Client: The target is a rubrerythrin diiron-binding domain-containing protein from Candidatus Thermoplasmatota.

Target sequence: MCSVKRKTEGFYTANEITPSMNNTDLKITTQEEFLSLFGKAYWLETQFENIMQWQAYMTIKNENYRNALFQISHDSEKHKIILTQLITHLKEVTVKNLEDYAGLKEKEIDFKGKWDEEIITELLKNEHLALDLYTKLHTFTDKEFLKKIWTGSNSDQFFKHLEFLIKEEKKHITLLTPLAGKLERIL

Starting antibody Fv: VH: EVQLVESGGGLVKPGGSLRLSCAASGFTFGDYTMHWVRQAPGKGLEWVSSIDNSHNIAYYADSVKGRFTISRDNSGNSLFLQMNSLRVEDTAVYYCARLPEYSFDLDDDDDFANWGQGTLVTVSS VL: QSVLTQTPSASGTPGQRVTISCSGSRSNIGIFSVYWFQQFPGAAPQLLIYRNDNRASGVPARFSGSKSDTSASLAISGLRSEDEAHYYCAADDDSSDTLVFGGGTKVTVL

Consultant: All structures and binding effects here are inferred by computation, not observed.

Client: Numbering each chain sequentially, what does heavy S54R in CDR-H2 do?

Consultant: Predicted binding is essentially unchanged. Serine only grazes target K171. Arginine forms salt bridges with target D75 and E168 but sits near K78 and K171, whose positive charges may cancel the benefit.

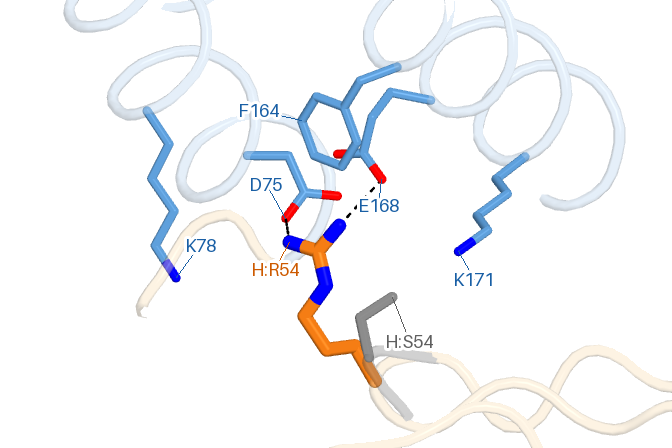
Heavy S54R near target D75, K78, E168 and K171, with the old side chain gray, the new orange and target residues blue. Only one of the repeated predictions is pictured each time, with dashes for its possible hydrogen bonds; the text goes by what most predictions agree on, which may be fewer bonds.

Client: And heavy D52Q, in the same loop?

Consultant: It is a much poorer predicted binder. Aspartate packs against target K171 and forms a salt bridge; neutral glutamine hardly reaches it. Heavy H55 and I57 also lose packing, so the charge pair probably anchors the loop.

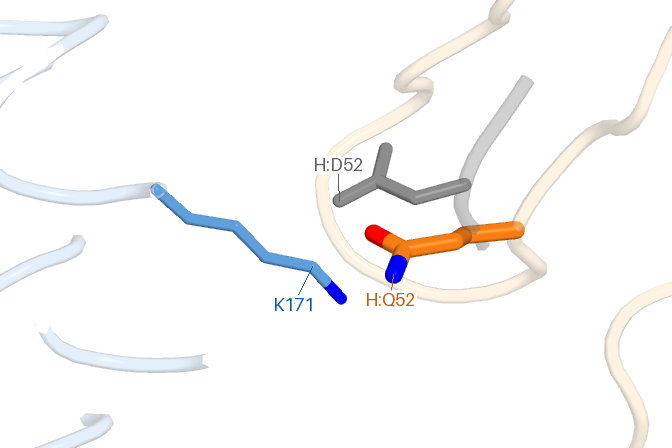
Heavy D52Q beside target K171.

Client: What about heavy S54T?

Consultant: The modelled interface holds steady. Threonine, like serine, only brushes target K171, so its extra methyl apparently adds little.

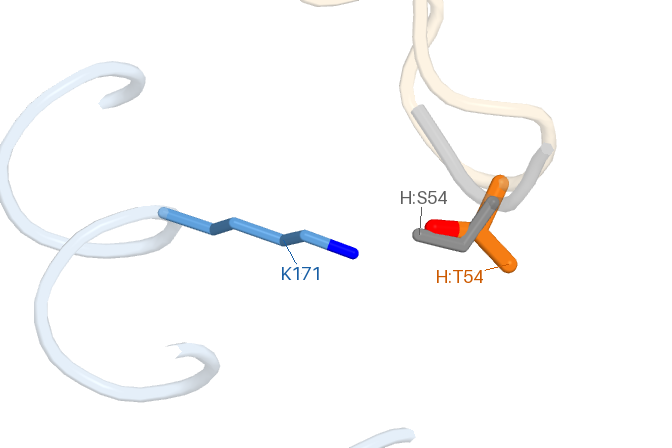
Heavy S54T beside target K171.

Client: How does light S33W fare in CDR-L1?

Consultant: It is predicted to bind far more weakly. Serine hydrogen-bonds to target E163 through both backbone and side chain. With tryptophan, no reliable binding arrangement emerges; the bulky ring plausibly cannot fit this polar spot.

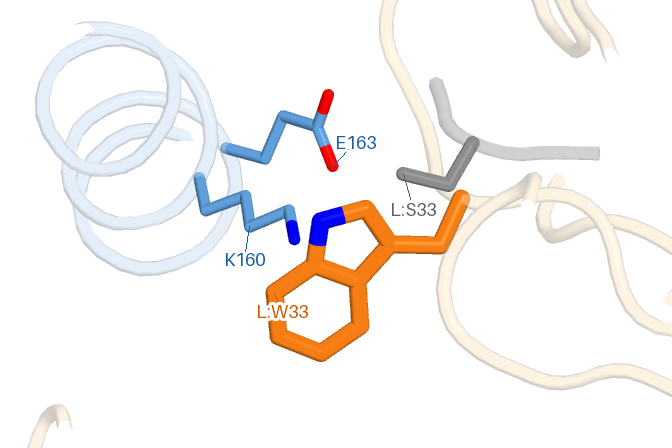
Light S33W with target K160 and E163.

Client: And heavy L106R in CDR-H3?

Consultant: Predicted binding stays about level. Leucine rests against target H89, Q157 and H161, whereas arginine makes no lasting contact. Heavy Y102 loses target I82, but heavy F104 gains packing on F164 and heavy D105 a salt bridge with K78, perhaps compensating.

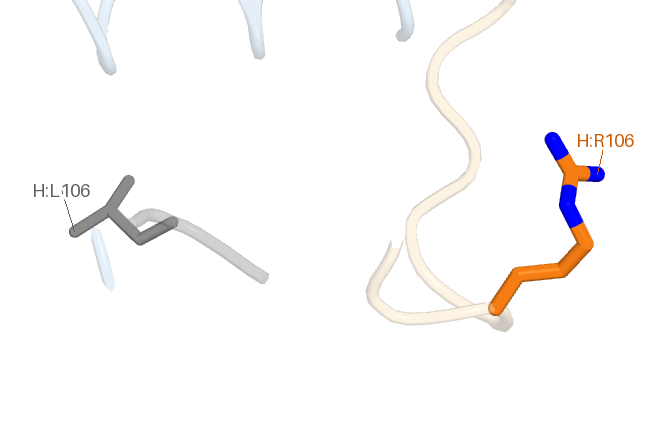
Heavy L106R, with the old binder laid onto the new pose and no target residue close enough to draw.

Client: What comes of light R26Y + S33T?

Consultant: The modelled interface deteriorates sharply. Tyrosine packs against and hydrogen-bonds to target T139, which arginine scarcely touched, but threonine loses both of serine's hydrogen bonds to target E163. That loss is the likelier cause, though the substitutions are not separated.

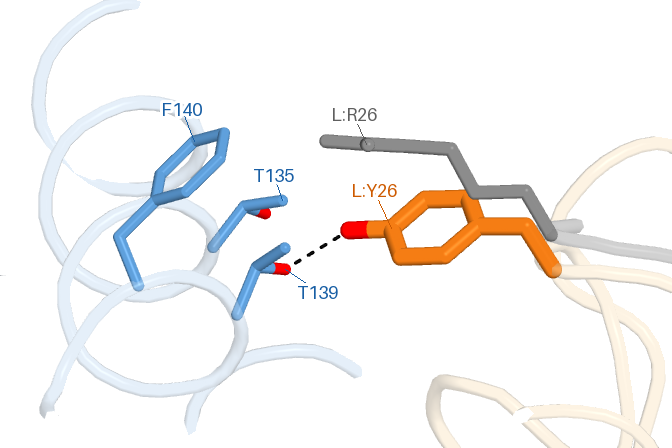
Light R26Y with target T135, T139 and F140.

Client: And heavy H55N + D109I, in CDR-H2 and CDR-H3?

Consultant: This is a far poorer predicted binder, with no dependable placement on the target. Histidine had hydrogen-bonded to target Q71 and D75 and packed against Q71 and L175, while aspartate just skimmed Q157. Losing the ring may matter more, but either substitution could be responsible.

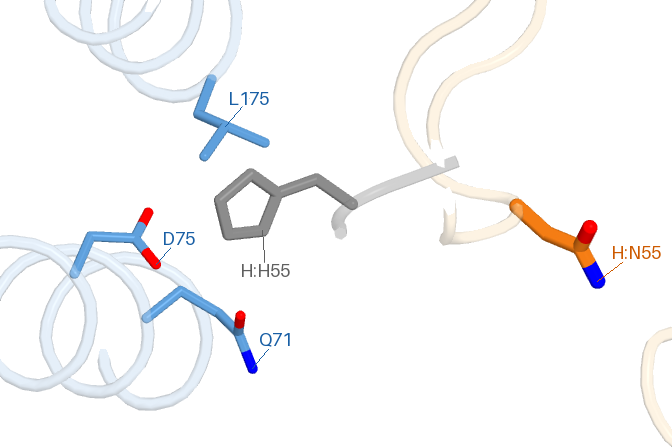
Heavy H55N near target Q71, D75 and L175, with the variant laid onto the earlier design's pose.

Client: What does heavy H55Y do?

Consultant: It is predicted to bind more tightly and becomes the running best. Tyrosine gives up the hydrogen bond to target Q71, but keeps one to D75, still packs against Q71 and L175, and adds packing on K171. Its longer aromatic side chain seems to cover this partly greasy surface better while retaining a polar tip.

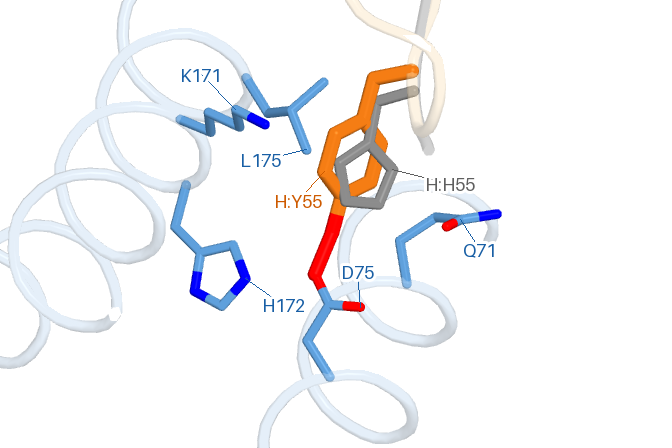
Heavy H55Y with target Q71, D75, K171 and L175.

Client: From there, heavy Y55W + light R26P?

Consultant: The modelled interface deteriorates. Tryptophan still hydrogen-bonds to target D75 and packs against Q71, but trades K171 and L175 for F70 and H74; heavy I57 also loses target T174. The larger ring may fit less well, although proline, which like arginine makes no stable contact, could alter its own loop.

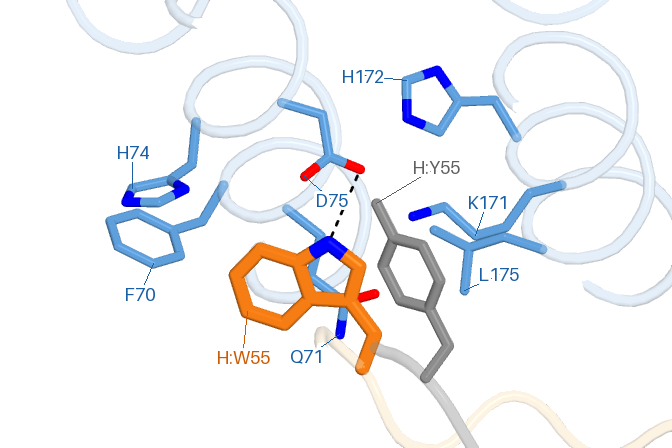
Heavy Y55W with target F70, Q71, H74, D75, K171 and L175.

Client: How about light F32K in CDR-L1?

Consultant: Predicted binding is much weaker. Phenylalanine lies against target E163, I166 and K167, and with lysine no convincing complex forms. Lysine presumably cannot replace that flat hydrophobic face, and K167 may repel it.

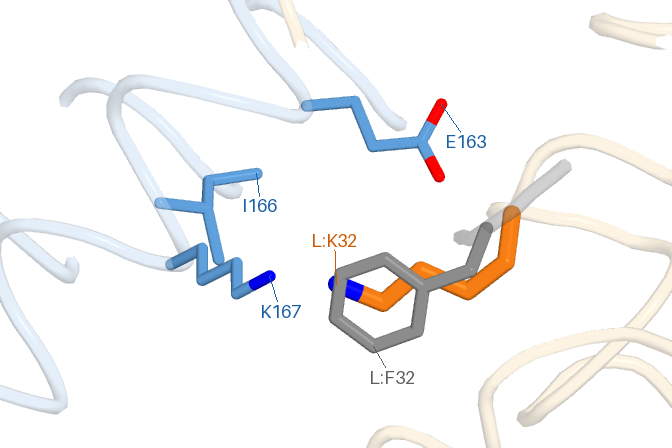
Light F32K with target E163, I166 and K167.

Client: And heavy L106Y + light D92E, the latter in CDR-L3?

Consultant: The modelled interface is about as good as the running best's. Tyrosine keeps leucine's packing on target H89 and H161, exchanging Q85 for L86 and Q157. Glutamate preserves aspartate's packing and salt bridge with target K167, suggesting either acid serves. Heavy D108 loses a backbone hydrogen bond to target K160.

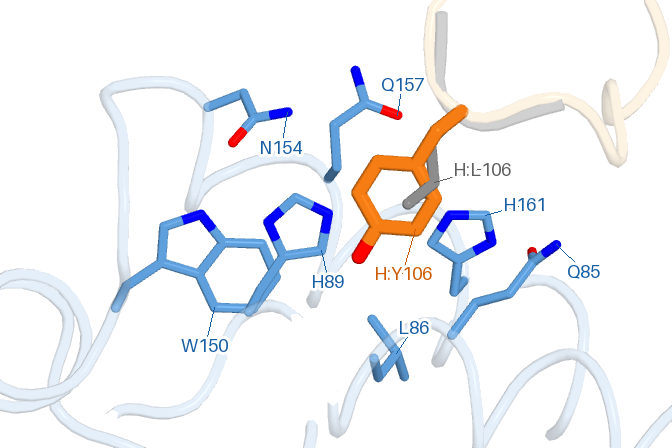
Heavy L106Y with target Q85, L86, H89, Q157 and H161.

Client: What happens with light I31R + S33R?

Consultant: The variant is predicted to bind much more weakly, and finds no trustworthy position. Isoleucine's backbone had hydrogen-bonded to target H138, and serine to E163. Two long, positive side chains may crowd this patch, and the result fits the earlier losses on replacing light S33, without isolating it.

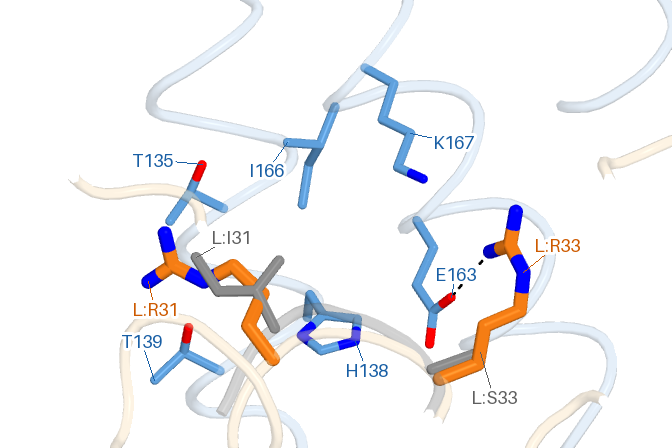
Light I31R + S33R with target H138, E163, I166 and K167.

Client: And light F32H + D97W, in CDR-L1 and CDR-L3?

Consultant: It is a markedly poorer predicted binder. Histidine only grazes target I166 and K170, losing phenylalanine's packing. Tryptophan lies against target K170 and I173 but forfeits aspartate's salt bridge with K170, and light D94 loses its backbone hydrogen bond there. Both substitutions could contribute.

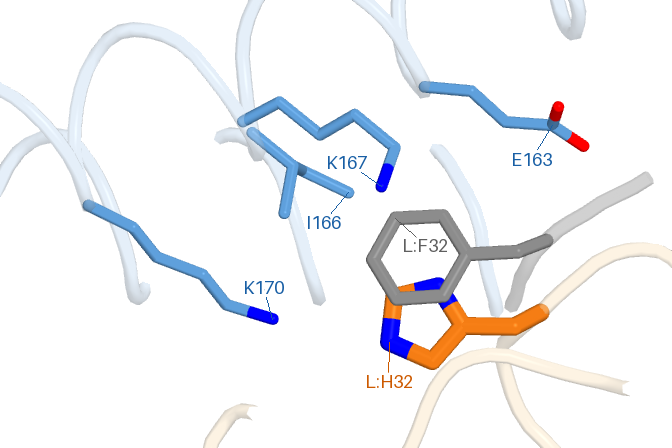
Light F32H with target E163, I166, K167 and K170.

Client: What about heavy L106I?

Consultant: Predicted binding hardly moves. Leucine contacts target Q85, H89 and H161; isoleucine contacts Q157 and H161. With arginine and tyrosine also tolerated, this position appears permissive.

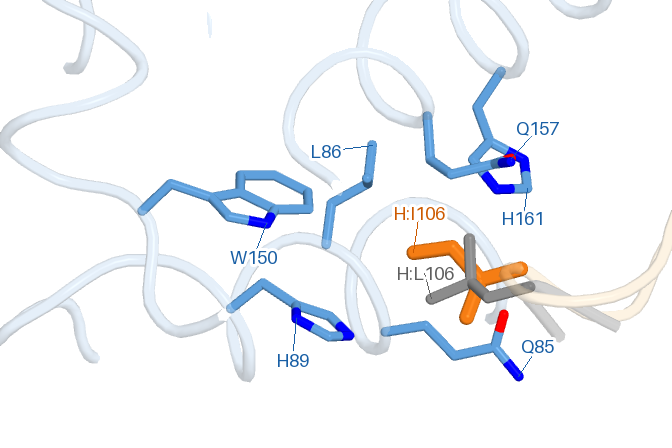
Heavy L106I with target Q85, H89, Q157 and H161.

Client: And heavy S54R + light D94G?

Consultant: The modelled interface improves, making this the running best. Where serine had no persistent contact, arginine forms salt bridges with target D75 and E168, still near K171 but no longer close to K78. In CDR-L3, glycine loses aspartate's packing and salt bridge with target K170 but keeps the backbone hydrogen bond. Heavy S54R alone made no difference before heavy H55Y, so the gain could come from that new context, the glycine or the combination.

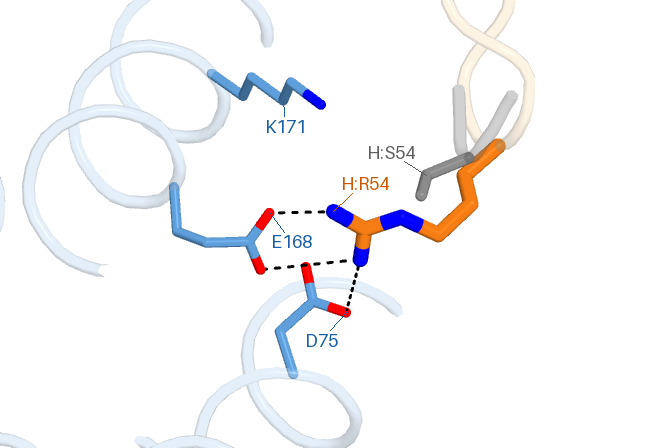
Heavy S54R with target D75, E168 and K171.

Client: Which design is best overall?

Consultant: The one carrying heavy S54R + H55Y + light D94G. It is a better predicted binder than the start, with moderate confidence in its modelled interface.

Final sequence: VH: EVQLVESGGGLVKPGGSLRLSCAASGFTFGDYTMHWVRQAPGKGLEWVSSIDNRYNIAYYADSVKGRFTISRDNSGNSLFLQMNSLRVEDTAVYYCARLPEYSFDLDDDDDFANWGQGTLVTVSS VL: QSVLTQTPSASGTPGQRVTISCSGSRSNIGIFSVYWFQQFPGAAPQLLIYRNDNRASGVPARFSGSKSDTSASLAISGLRSEDEAHYYCAADDGSSDTLVFGGGTKVTVL

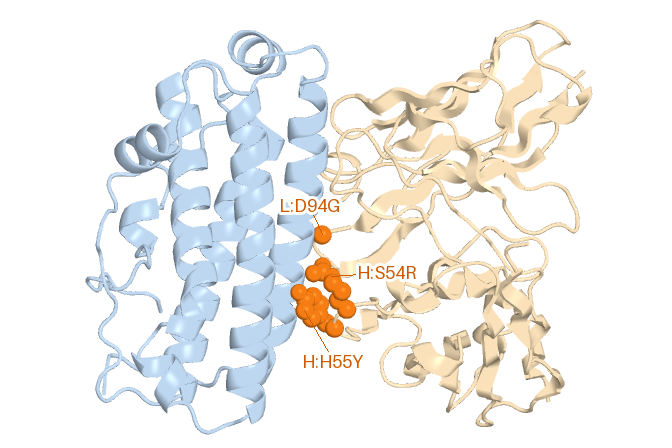
The final complex, with the target pale blue, the binder pale orange and side chains differing from the start as orange spheres.

Client: So what does this target want from a binder?

Consultant: On its helical face, the predictions favor an acid at heavy 52 for target K171, tyrosine at heavy 55 for D75 and L175, phenylalanine at light 32 for I166 and K167, and a small serine at light 33 for E163.

They also support an acid at light 92 for target K167 and, less certainly, at light 97 for K170. Heavy R54, facing target D75 and E168, is favored only alongside heavy Y55 and light G94. Heavy Y102 packs against target I82 and F164 in the final model, but no variant replaces it. Heavy 106 tolerates varied side chains.

The predictions argue against neutralizing heavy D52, enlarging light S33 or swapping light F32 for a polar residue, and more tentatively against asparagine or tryptophan at heavy 55.